User: My target is a HicA family toxin from a type II toxin-antitoxin system, and I have an 84-residue minibinder against it.

Target: MRLTPISQPELIKALHRLGWEGPIYRSDHPFMIKEGRPPLKIANPHGEDISIDLLIRILRQAGISRKDWLQARLGK

Starting binder: DPNTAYLVLKVPVEQDLSFAEVERLARRVVRERFPAYRFVKLYKVDKGDRPDVAKWIAEIVRIGNLIPPREVVVDGVRVRREKN

Here is the predicted structure of the unmutated complex.
């Protein structure tokens, strides 16, 4: 399966399944947290889906494999 | 910030606590169970796939060297410390 764009609400749902908590809304971009990981900034698009390019950066920063991501997106 | 940490508070939905009530609880938890930290701010956050709890995050800042617990339970509220 290929990566596809995702809405911010669906990104957050998948990150929750992968053990991330939040989002925390401070003065800049919202971020999520997980034990042993740096805080992860989440894009704040004004109604727009998160592009594939941005999603790749988020997954890399979060240390999430493509396989784990695709499973989390499907609810597994 | 290396001194910043977070407490994730999982409040059973039947307690139906307000923001003010959770903040009072969070301040008490920090004072009594996490004395190496100071309470900064409370956030209500998405519960994720847990319909049985409401989730809150307390931002805390380290002020001392005591080794903190990873998790405590206070008044039926599970509180887990998350650090980067």

Where is the site?

Model: It spans the target's helical residues I12, H16 and R17 and loop residues between E21 and P39. All structures and outcomes here are computed predictions, not measurements.

User: The first step is E59V+E82D in the binder. How does it fare?

Model: It is predicted to bind worse than the start, which remains the current lead. Binder E59 forms a salt bridge with target R26, while binder E82 hydrogen-bonds to the backbone of target E35. Valine cannot keep that bridge and aspartate has less reach, but the variant cannot be placed reliably, and neither swap can be blamed alone.

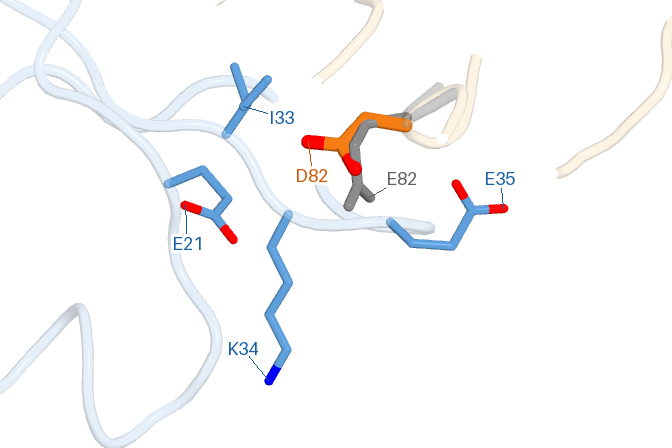
E82D laid onto the earlier pose near target E21, I33, K34 and E35, with the old side chain gray, the new one orange and target residues blue. Dashes in these pictures mark polar contacts in a single prediction; the discussion ignores those that don't recur across predictions.

User: What about D46T+G48S?

Model: The calculation disfavors it. Binder loop residue D46 rests against target H16, which binder G48 only grazes. A branched threonine or the loss of glycine's flexibility might strain the loop, though there is no dependable pose to check.

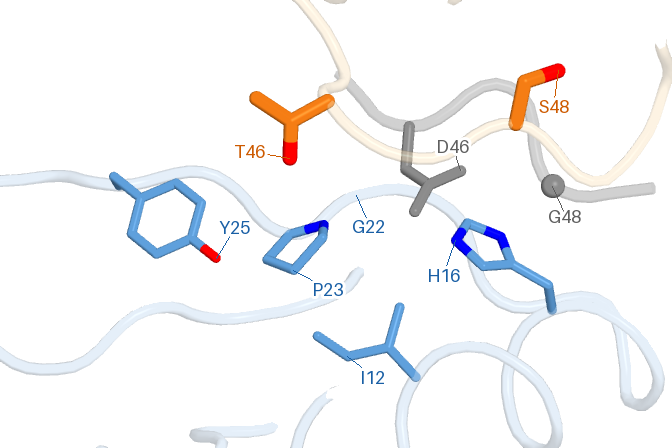
D46T+G48S laid onto the earlier pose near target I12, H16, G22, P23 and Y25.

User: And R70A?

Model: Predicted affinity is lower. R70, in a binder loop, lies against target E35 and forms a salt bridge with it. Alanine has neither the reach nor the charge, a likely explanation, although the variant's placement is uncertain.

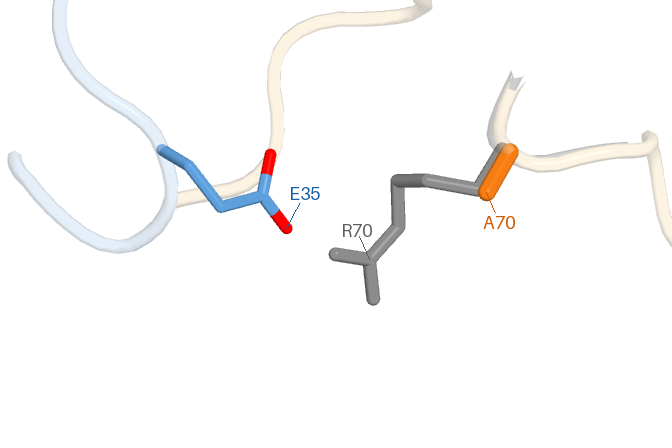
R70A laid onto the earlier pose beside target E35.

User: What does E82I do?

Model: It brings a large predicted gain and becomes the current lead. On binder strand 5, E82 hydrogen-bonds to the backbone of target E35 but also puts two negative charges close together. Isoleucine gives up that bond and nestles against target E21, I33 and K34. Relief of repulsion and a well-fitting nonpolar side chain probably both contribute.

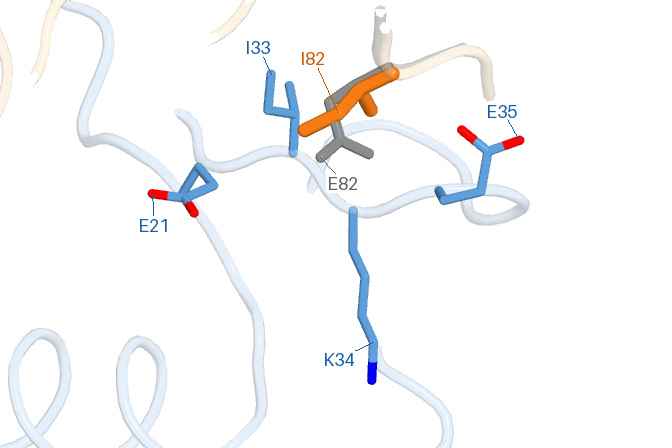
E82I with target E21, I33, K34 and E35.

User: With I82 carried forward, how does V45T compare?

Model: It is predicted to bind better, so T45 joins the current lead. Both side chains touch target G22 from a binder loop, but threonine adds hydrogen bonds to the backbone of target G22 and P23. A hydroxyl on a valine-sized frame seems to outweigh the contacts that binder I57 loses with target E21 and I33.

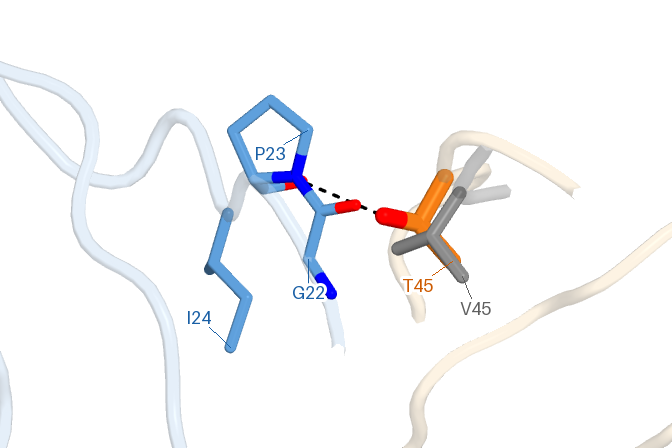
V45T with target G22, P23 and I24.

User: What happens with D46Q+K83S?

Model: Predicted affinity is about the same, and neither swap is kept. Binder residue 46 trades target H16 for P23. In another binder loop, S83 retains K83's backbone hydrogen bonds to target E35 and G36 and adds a side-chain bond to E35, while binder N84 leaves target P39. These changes may cancel, or each may matter little.

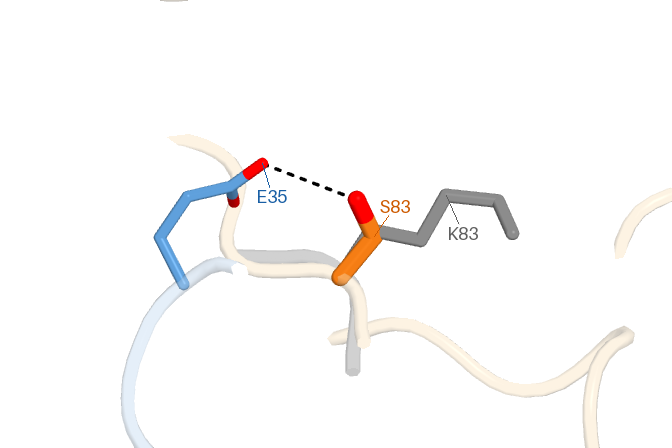
K83S beside target E35.

User: And the swap R80K?

Model: It is roughly level by the score, so R80 stays. In the current lead, this strand 5 arginine forms a salt bridge with target E21, whereas lysine finds no lasting contact. The bridge appears dispensable, perhaps because binder K55 also pairs with E21.

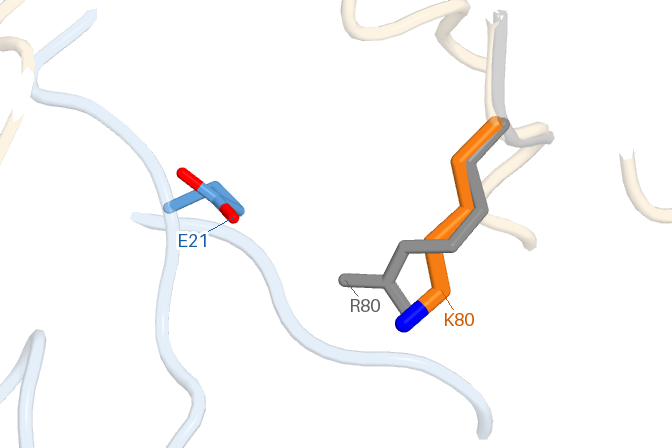
R80K beside target E21.

User: How does T45R do?

Model: It is strongly disfavored by the calculation. Threonine's bonds to the backbone of target G22 and P23 disappear, and arginine makes no consistent contact in return. The salt bridge from binder D49 to target R17 also goes, and new contacts from binder Y43 and I57 do not compensate. This spot seems to need a small side chain.

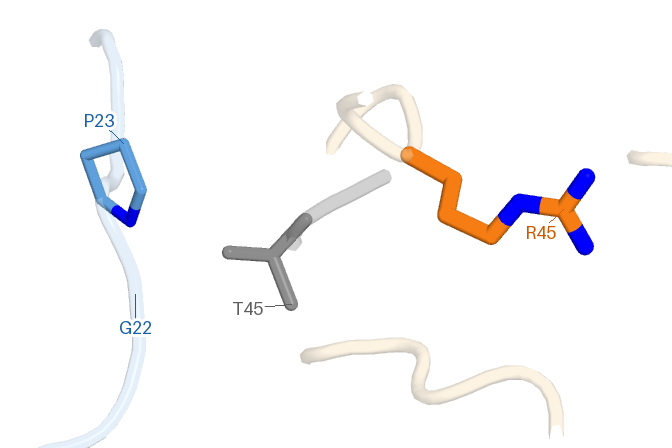
T45R with target G22 and P23.

User: Suppose the step is G48N+I82Y.

Model: That gives a large predicted loss. Tyrosine may be too bulky where binder I82 meets target E21, I33 and K34, or asparagine may disturb the binder loop near target H16. With two swaps and no trustworthy pose, the cause stays open.

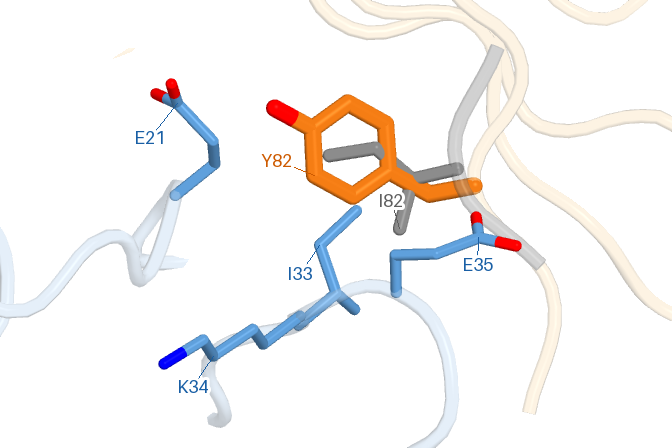
I82Y with target E21, I33, K34 and E35.

User: What about I82H+N84E?

Model: The pair is inferior by the score. Histidine keeps contact with target I33 and K34 but exchanges E21 for E35. The binder's terminal residue 84 moves from target P39 to R37 and P38, and binder R80 loses its bridge to target E21. A polar ring may suit this patch less than isoleucine, but the step does not isolate it.

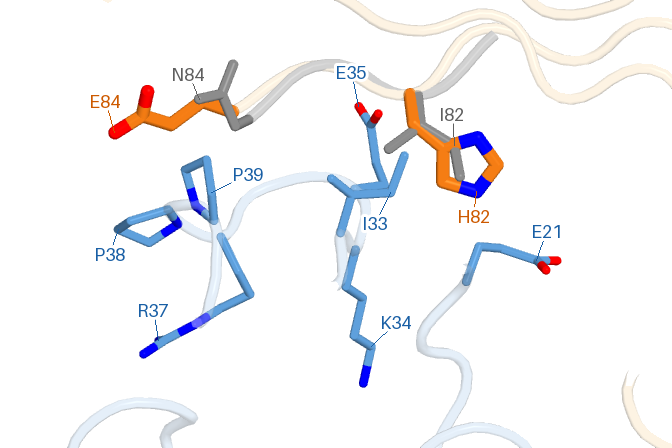
I82H+N84E with target E21, I33, K34, E35, R37, P38 and P39.

User: What is the result for V8K?

Model: Predicted affinity is much lower. V8, on binder strand 1, sits against target E21. Lysine keeps that contact and adds a salt bridge, while binder R80 loses its own bridge to E21. That exchange hardly explains so large a drop; crowding another positive charge around E21 is one possibility.

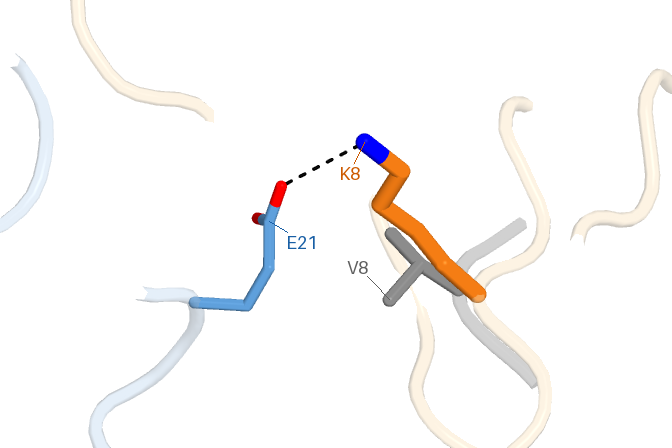
V8K beside target E21.

User: And I82R?

Model: It is predicted to bind far worse. Isoleucine's contacts with target E21, I33 and K34 vanish, arginine finds no stable partner, and the binder shifts. Binder K83 loses its backbone bonds to target E35 and G36, and binder R80 its salt bridge, although binder I57 regains target I33. Despite the nearby glutamates, fit seems to matter more here than opposite charge.

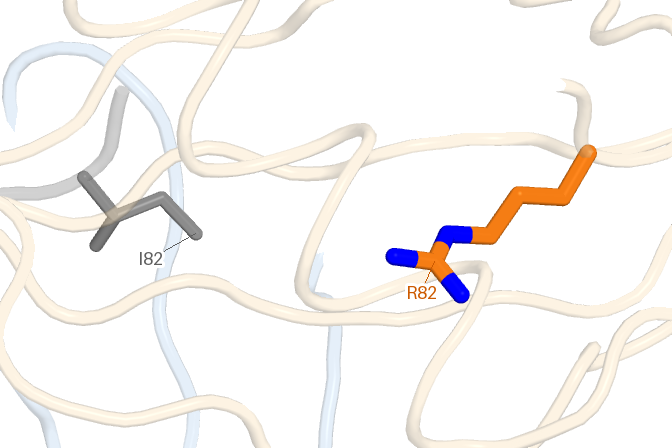
I82R with the old binder laid onto the new pose and no target residue close enough to draw.

User: How does K10E+K83T compare?

Model: The calculation favors it, and both swaps enter the current lead. T83 preserves the backbone bonds to target E35 and G36 and adds a side-chain hydrogen bond to E35. Position 10, on binder strand 1, has no persistent target contact before or after. The new bond may help, but serine makes it too in a step with no net gain, so neither swap earns sole credit.

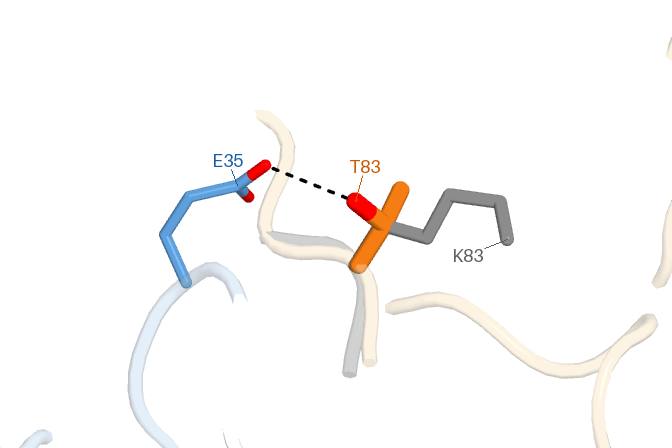
K83T beside target E35.

User: What comes of D46P+I82L?

Model: A large predicted loss. Proline touches target P23 instead of H16, and leucine keeps target E21 and I33 but trades K34 for E35. Elsewhere, binder Y6 loses target F31, binder Y43 loses target R26, and binder T45 loses its bond to target G22. Proline may distort the loop, or leucine's different branching may fit poorly.

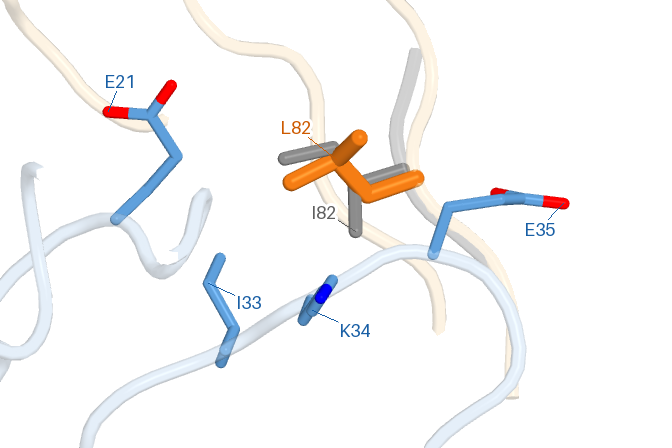
I82L with target E21, I33, K34 and E35.

User: And Y6D?

Model: It is predicted to bind worse. On binder strand 1, Y6 covers target I24, F31 and I33 and hydrogen-bonds to R26. Aspartate forms a salt bridge with R26 but keeps only I33 from that nonpolar patch. Binder D49 also loses its bridge to target R17. The ring's broad contact appears more useful than the new charge pair.

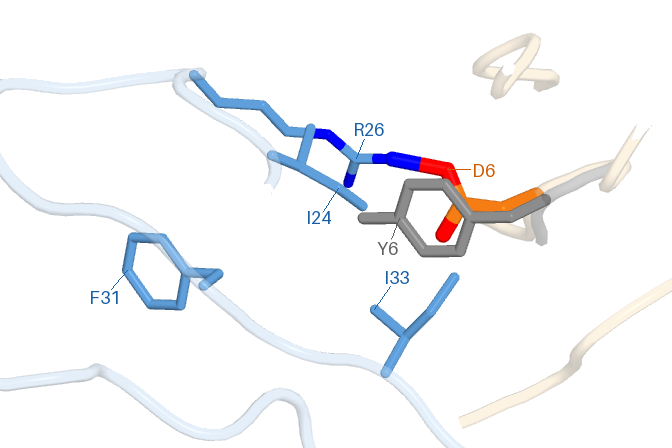
Y6D with target I24, R26, F31 and I33.

User: What does T83R do?

Model: Predicted affinity is essentially unchanged, so T83 stays. Arginine drops the side-chain bond to target E35 but keeps the backbone bonds to E35 and G36, suggesting that this binder position works mainly through its backbone.

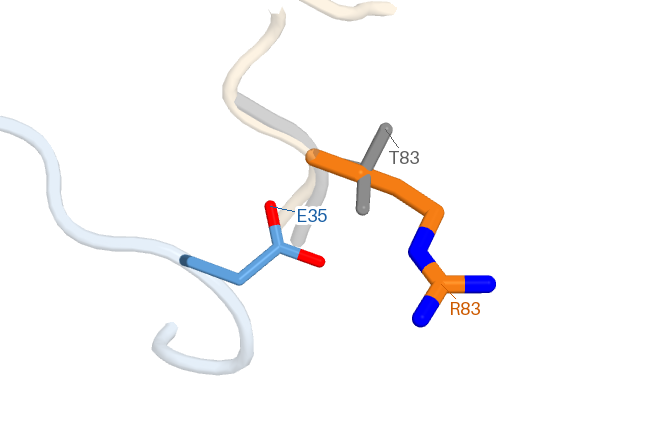
T83R beside target E35.

User: Which design is best overall?

Model: The one carrying K10E+V45T+E82I+K83T. It is predicted to bind far better than the start, with a confidently modelled interface.

Its sequence: DPNTAYLVLEVPVEQDLSFAEVERLARRVVRERFPAYRFVKLYKTDKGDRPDVAKWIAEIVRIGNLIPPREVVVDGVRVRRITN

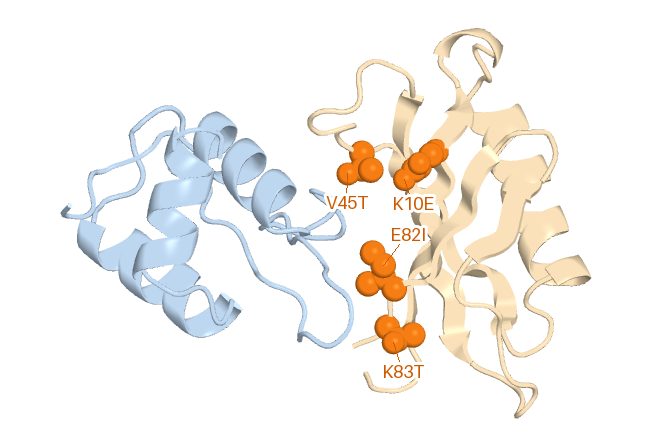
The whole final complex, with the target pale blue, the binder pale orange and side chains that differ from the start as orange spheres.

User: So what does this target want from a binder?

Model: The predictions favor isoleucine at binder position 82 against target E21, I33 and K34, a small hydroxyl side chain at 45 for the backbone of target G22 and P23, and tyrosine at 6 over target I24, F31 and I33. They also favor keeping valine at 8 and, at least in the starting design, arginine at 70. Position 83 tolerates several side chains while its backbone bonds hold.

Around these, binder Y43 and I57 contact target I24, and binder D49, K55 and E59 pair with target R17, E21 and R26 respectively, though no step tests them alone.

The predictions argue against long, positive side chains at 8, 45 and 82, and against acids at 6 and 82. Tyrosine, histidine or leucine at 82, threonine or proline at 46, and replacing G48 also call for caution, though each is disfavored only alongside another swap.